# Nanobody design review: a Rieske (2Fe-2S) protein from Calditrichota

Target sequence: MSAGWIKAAPARKVKERFGLGIKLNGLSIALFRHGGKVYALKNRCSHQGAPIHDGYVKEGYAVCPHHQWQFRLSDGAFINNEHIKLPTYPVREEDGIIYILLDNNRNEE

Starting nanobody sequence: QVQLVESGGGLVQAGGSLRLSCAASGFTTRIDVMAWYRQAPGKEREWVAAIISDDGETKYADSVKGRFTISRDNAKNTVYLQMNSLKPEDTAVYYCYVDAKNQYWGQGTQVTVSA

This is the structural model for those sequences.
Amino acid sequence: MSAGWIKAAPARKVKERFGLGIKLNGLSIALFRHGGKVYALKNRCSHQGAPIHDGYVKEGYAVCPHHQWQFRLSDGAFINNEHIKLPTYPVREEDGIIYILLDNNRNEE
Amino acid sequence: QVQLVESGGGLVQAGGSLRLSCAASGFTTRIDVMAWYRQAPGKEREWVAAIISDDGETKYADSVKGRFTISRDNAKNTVYLQMNSLKPEDTAVYYCYVDAKNQYWGQGTQVTVSA
């Protein structure tokens, strides 16, 4: 795995529908599986820090159960105002392992 | 018309048990998720447990793991919350929640756990 990619979790632990919370280099991250693909968002559904990983997937959104806020898995956009976004992270699934890129290395394209 | 009717609340001593029920009726769309929430006096409503209708997968807030069990009778569209080893901190109004096409809330049932 190239520089910047960090081993996050076994792929088998990220099931469809419910999220998985992890800690990675001091960051709290929520993982969700939707249609076989894994997505990673910062694990916070409000400015008060409630964990979004307690939620579930509905139609491409992570639904946070704490205030029923919905954030699009692909880019973190809040359903009621797309200018509000949770940070998201690139994800790779390779040989049964989920990897996350914490420092987005777009310069190597 | 959609209705969510909770029952089974009451007064119980610490260490005791209660079983809550929520009967869901009047839904014309498929129920996707059923859940329990609670709200203690002066606090925001907080999530307790959820169950996925299709496969019965469950998830719990950390504060209730190992003590509470959510379950569902799909034939009756009824969700249950078995609450064991109750603590005074569990004192709250407990609300049933359903996510289908829309999100629906019951009116709540009071649970009081005395020391």

The site spans target strand residues R17, F18, G19, Y56, K58, V63, Q68 and Q70, helical D54, and loop residues G55, P65, H66 and H67. The nanobody meets it with all three CDRs and several framework side chains.

All structures and binding changes here are computed, not measured. Numbering is sequential along each chain, not an antibody scheme. Edits are always in the binder, and each mutant is made from and compared with the parent sequence, the best design so far.

## 1. A50E, I52V and K59W

With A50E, I52V and K59W in place, the binder is predicted to fall far short of the parent sequence. All three original CDR2 residues lie against target F18, and binder K59 also hydrogen-bonds to the backbone of target G19 and H53. The mutant cannot be placed reliably, so its contacts are unknown.

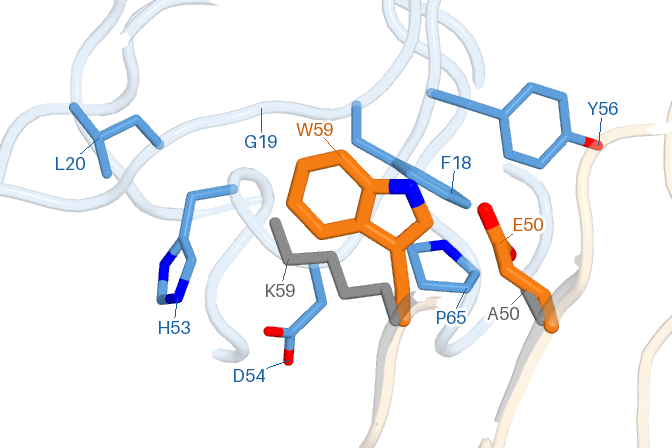
K59W and A50E are overlaid on the parent's pose near target F18, H53 and D54, with old side chains gray, new ones orange and target residues blue. Each close-up shows one of several predicted models, with close polar atoms joined by dashes; the text follows the consensus of the predictions, so the two can differ.

## 2. V33L and E57Y

V33L and E57Y: predicted binding deteriorates. In CDR1, leucine keeps valine's contact with target Y56. In CDR2, tyrosine retains target F18 and reaches K15, while binder Q103 leaves target Q68. Extra bulk brings no benefit here, though neither edit can be singled out.

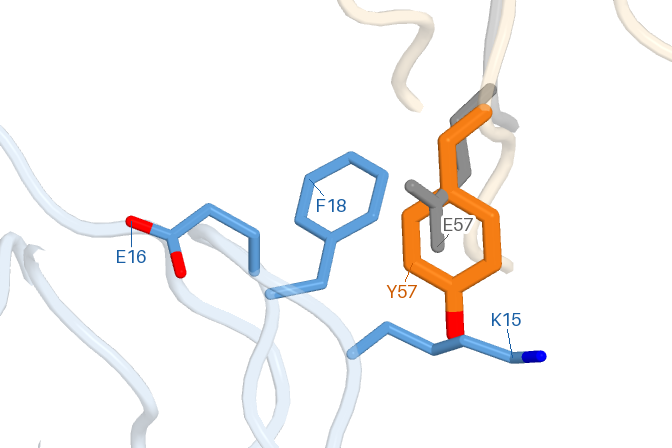
E57Y is shown with target K15, E16 and F18.

## 3. A50F and E57G

Carrying A50F and E57G, the nanobody is expected to bind far more strongly. Alanine at 50 touches target F18, whereas phenylalanine reaches target G55 and Y56, plausibly filling a space beside them. Glycine gives up most of position 57's contact with target F18, and binder Y97 loses its hydrogen bond to target Y56. Both edits are carried forward, their separate contributions unresolved.

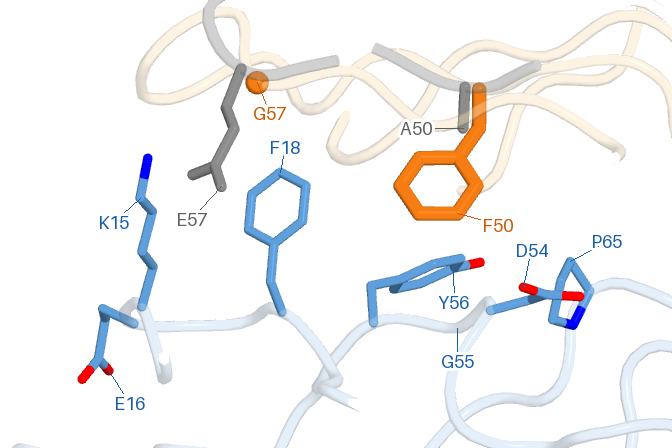
A50F and E57G are shown with target F18, G55 and Y56.

## 4. V33T

With V33T in place, the binder is predicted to outbind the parent sequence. Threonine rests on target Y56 as valine does, while binder D32 gains contact with target K58 and binder Y37 packs against target Q68. A similarly shaped but more polar side chain may settle CDR1 better. The edit is kept.

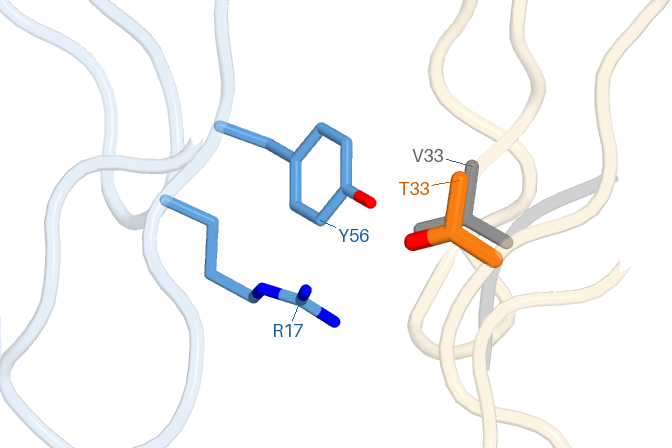
V33T is shown with target R17 and Y56.

## 5. F50R, I52S and K59L

F50R, I52S and K59L: modelled binding deteriorates sharply. In the parent sequence all three positions touch target F18, with binder F50 also covering target G55 and Y56. No dependable pose emerges for the mutant. Losing two hydrophobic side chains and lysine's hydrogen bonds together is a plausible cause.

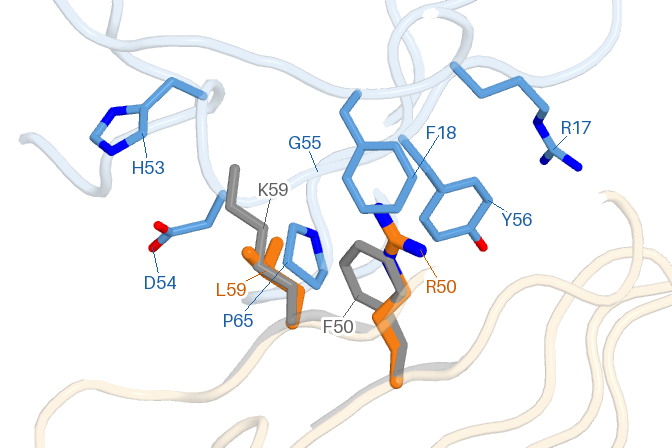
F50R and K59L are overlaid on the parent's pose near target F18, H53, G55 and Y56.

## 6. F50V, I52S and Y97S

Carrying F50V, I52S and Y97S, the nanobody is predicted to be a much weaker binder. Valine and serine in CDR2 still touch target F18, but no longer reach G55, Y56 or R17. In CDR3, serine drops tyrosine's contact with target Q68. All three side chains shrink, probably leaving the interface underfilled.

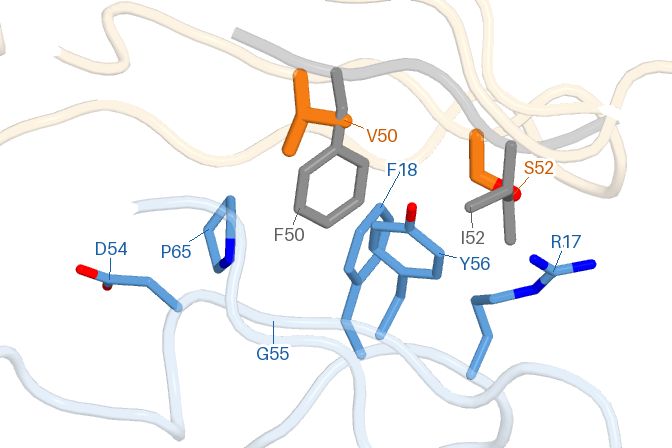
F50V and I52S are shown with target R17, F18, G55 and Y56.

## 7. F50N

With F50N alone, the binder is expected to underperform the parent sequence by a wide margin. Asparagine trades the ring's packing on target F18, G55 and Y56 for a hydrogen bond to the backbone of target D54. Binder Y37 and W105 also lose packing against target Q68. The polar bond seems a poor substitute for buried aromatic surface.

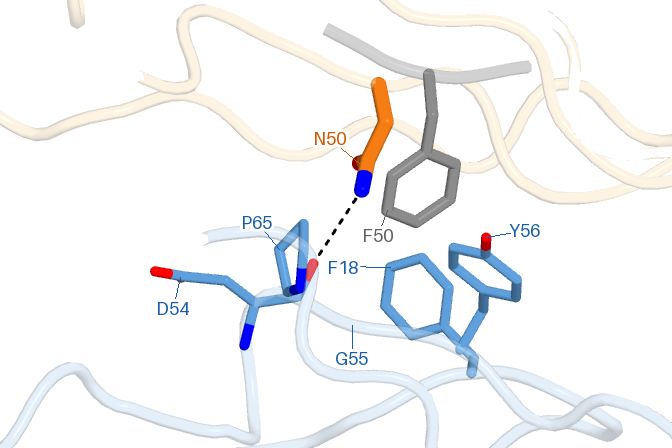
F50N is shown with target F18, D54, G55 and Y56.

## 8. F50A and I52R

F50A and I52R: computed binding drops steeply. Alanine retains only target F18. Arginine keeps isoleucine's contacts with target R17 and F18 and adds Y56, but binder D32 loses its salt bridge to target R17. Placing a positive charge beside that arginine may compound the loss of the ring.

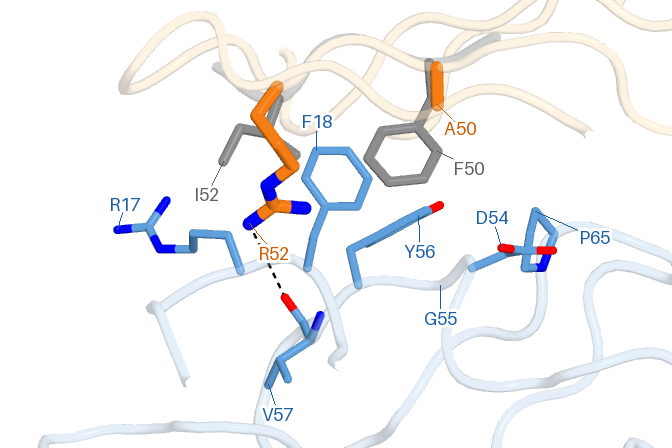
I52R and F50A are shown with target R17, F18 and Y56.

## 9. D32Y and K101E

Carrying D32Y and K101E, the nanobody is expected to bind more weakly. Tyrosine in CDR1 still touches target K58 and hydrogen-bonds to target E59, but forfeits the salt bridge to target R17. In CDR3, lysine only grazes target K58 and glutamate finds no lasting partner. The lost bridge is a plausible, unisolated cause.

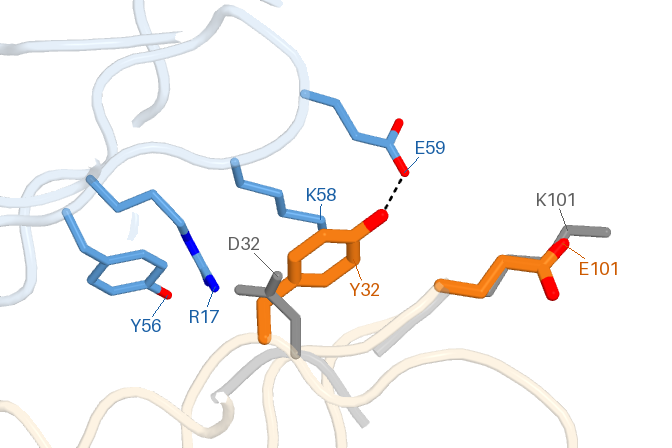
D32Y and K101E are shown with target R17, K58 and E59.

## 10. D32E and F50G

With D32E and F50G in place, the binder is predicted to underperform the parent sequence. Glutamate preserves both the salt bridge to target R17 and the contact with target K58. Glycine loses all of the ring's contacts, and binder Y97 and W105 leave target Q68, making position 50 the likelier source of the decline.

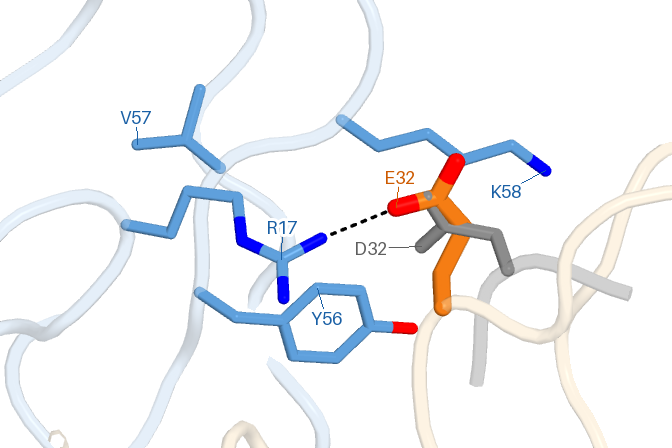
D32E is shown with target R17, Y56 and K58.

## 11. K59R

K59R: predicted binding holds roughly steady, and the parent sequence stands. Arginine stops touching target D54, but keeps the contact with target F18 and the backbone hydrogen bonds to target G19 and H53. Either long, basic side chain appears to serve here.

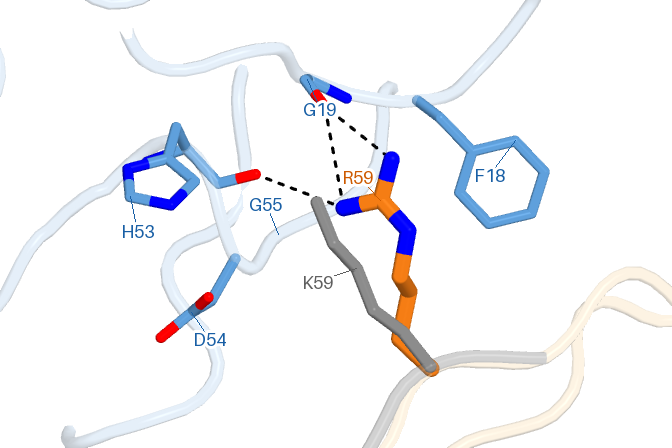
K59R is shown with target F18, G19, H53 and D54.

## 12. I52L, Y97F and D99E

Carrying I52L, Y97F and D99E, the nanobody is modelled as a weaker binder. Leucine adds target Y56 to its contacts with R17 and F18. In CDR3, phenylalanine stays on target Q68, and glutamate keeps aspartate's hydrogen bond to target Y56 and salt bridge to K58. These well-preserved contacts do not explain the decline.

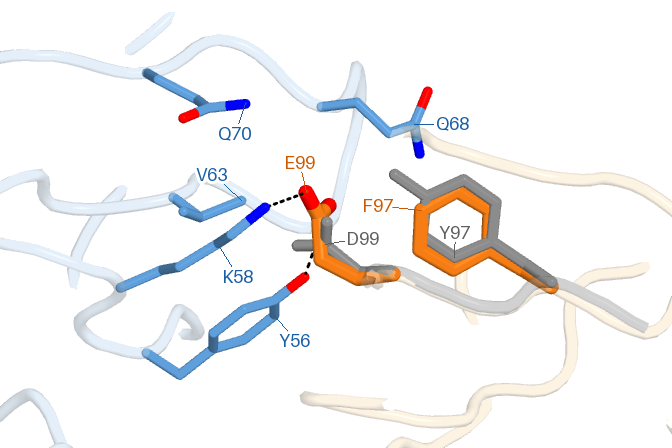
D99E and Y97F are shown with target Y56, K58 and Q68.

## 13. T33V and K101R

With T33V and K101R in place, the binder is expected to trail the parent sequence. Valine still meets target Y56, and arginine, like lysine, only brushes target K58. Binder D32 loses the contact with target K58 that arrived with threonine. This fits the earlier preference at 33, although K101R may contribute.

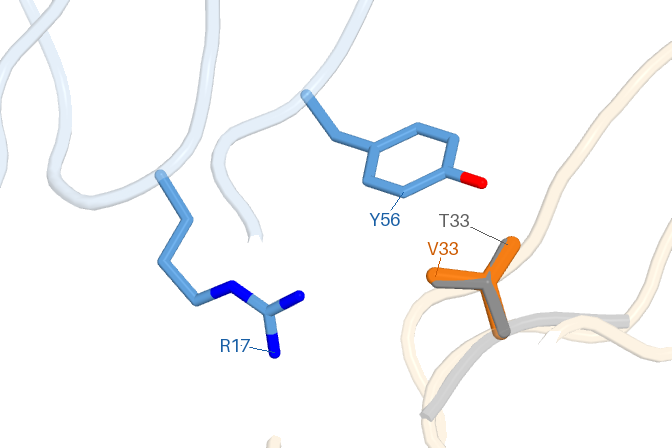
T33V is shown with target R17 and Y56.

## 14. D54L

D54L: modelled binding deteriorates. The binder's D54, in CDR2, forms a salt bridge with target R17, which leucine scarcely reaches. Binder F50 also slips off target F18. As the only edit, it suggests that a negative charge here helps hold the loop against the target.

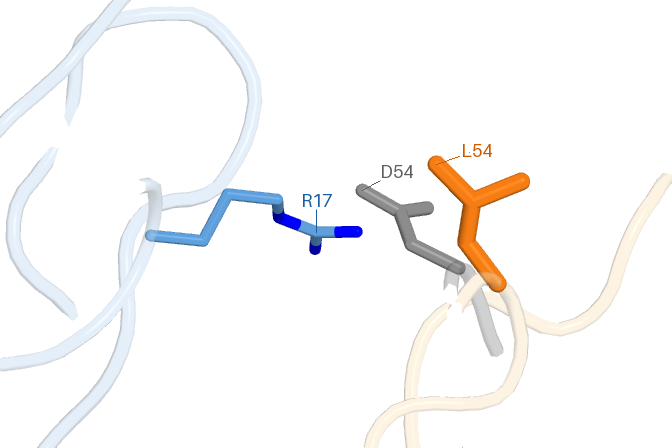
Binder edit D54L is shown with target R17.

## 15. T33G and G57A

Carrying T33G and G57A, the nanobody is predicted to bind much more weakly. Glycine at 33 loses target Y56, and binder D32 switches its salt bridge from target R17 to K58. Alanine at 57 touches target F18 more fully than glycine does. A loosened CDR1 could explain the drop, but the edits are not separated.

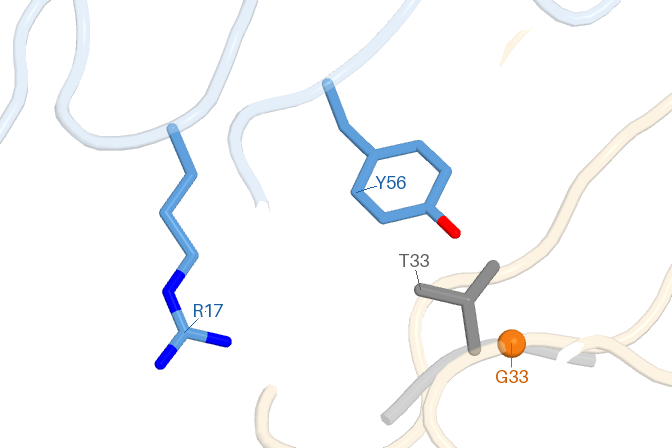
T33G is shown with target R17 and Y56.

## 16. I52L, D55T and K59R

With I52L, D55T and K59R in place, the binder is predicted to outbind the parent sequence. Leucine again adds target Y56 to R17 and F18. Position 55 makes no lasting contact before or after, and arginine stays on target F18 but here lacks lysine's backbone hydrogen bonds and contact with target D54. Binder D54 gains packing against target R17, while binder R30 moves away from that like charge.

All three edits are kept. K59R alone is about neutral and I52L also appears in a weaker mutant, so the credit cannot be assigned.

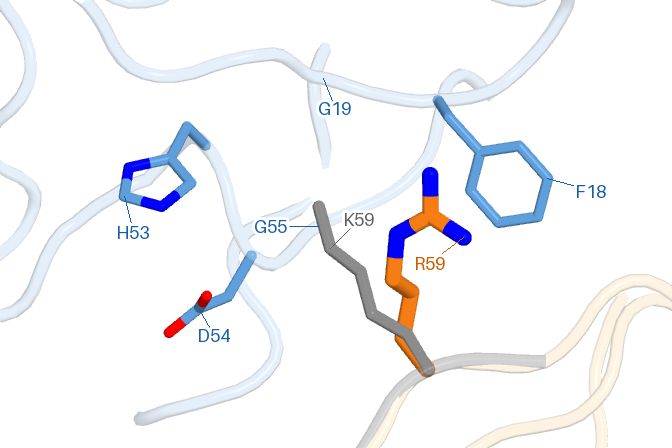
K59R is shown with target F18, G19, H53 and D54.

## 17. D99R

D99R: computed binding falls sharply. Arginine hydrogen-bonds to target Y56 and Q68, but replaces aspartate's salt bridge to target K58 with a like charge. Binder A100 loses its backbone hydrogen bond to that lysine, and binder Y37 and W105 lose packing on target Q68. Repulsion probably displaces CDR3.

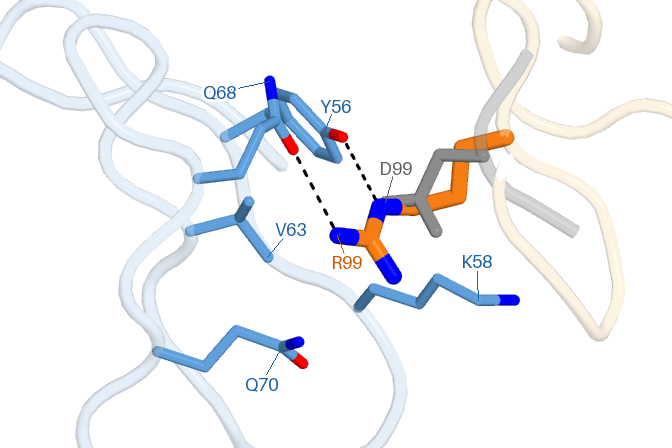
D99R is shown with target Y56, K58 and Q68.

## 18. F50A

Carrying F50A alone, the nanobody is expected to be a far weaker binder. Phenylalanine spans target F18, G55 and Y56, whereas alanine holds none of them. This isolated reversal supports the ring as a major contributor to the gain in mutant 3.

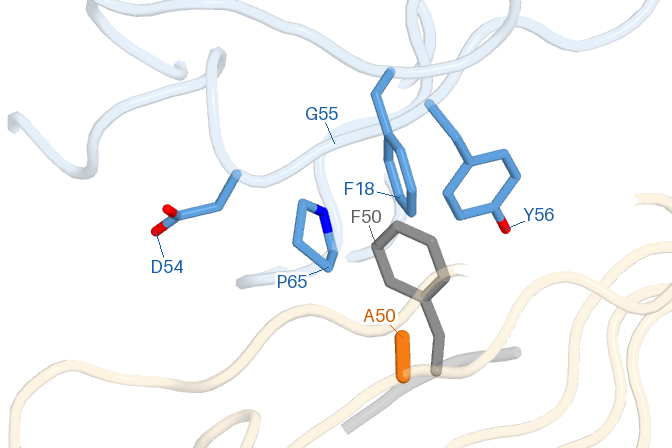
F50A is shown with target F18, G55 and Y56.

## The best design

Mutant 16 is the best overall, with V33T, A50F, I52L, D55T, E57G and K59R. It is predicted to bind far better than the starting nanobody, and its interface is modelled with confidence.

Final sequence: QVQLVESGGGLVQAGGSLRLSCAASGFTTRIDTMAWYRQAPGKEREWVAFILSDTGGTRYADSVKGRFTISRDNAKNTVYLQMNSLKPEDTAVYYCYVDAKNQYWGQGTQVTVSA

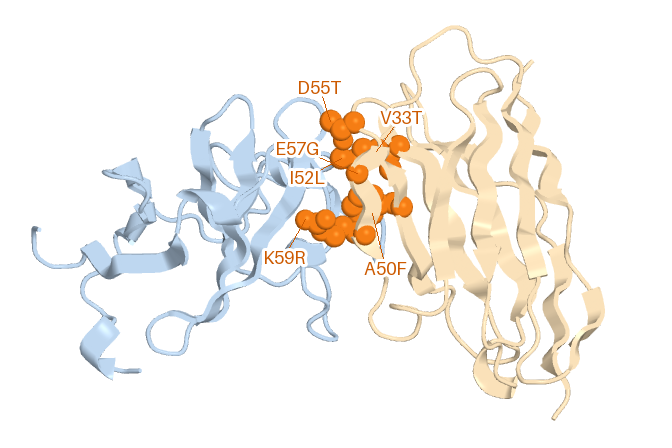
The whole final complex shows the target in pale blue, the binder in pale orange and side chains that differ from the start as orange spheres.

## What this target wants

The predictions favor hydrophobic packing on target F18, G55 and Y56. Phenylalanine at binder position 50 outperforms both replacements tried alone, supported by leucine or isoleucine at 52. Threonine is preferred to valine at 33, against target Y56, and either lysine or arginine serves at 59, beside target F18.

They also favor acids facing the target's basic residues: binder D54 and probably D32 for target R17, and binder D99 for target K58. Binder Y37, W47, Y97 and W105 cover the region around target P65 and Q68, though the framework positions are untested and 97 is never changed alone.

The changes to avoid, on these predictions, are a small or polar residue at 50, loss of the acid at binder 54, and a positive charge at 99. Glycine at 33 and serine or arginine at 52 also look unfavorable, but only in combination with other edits. New hydrogen bonds do not appear to repay a lost ring or salt bridge.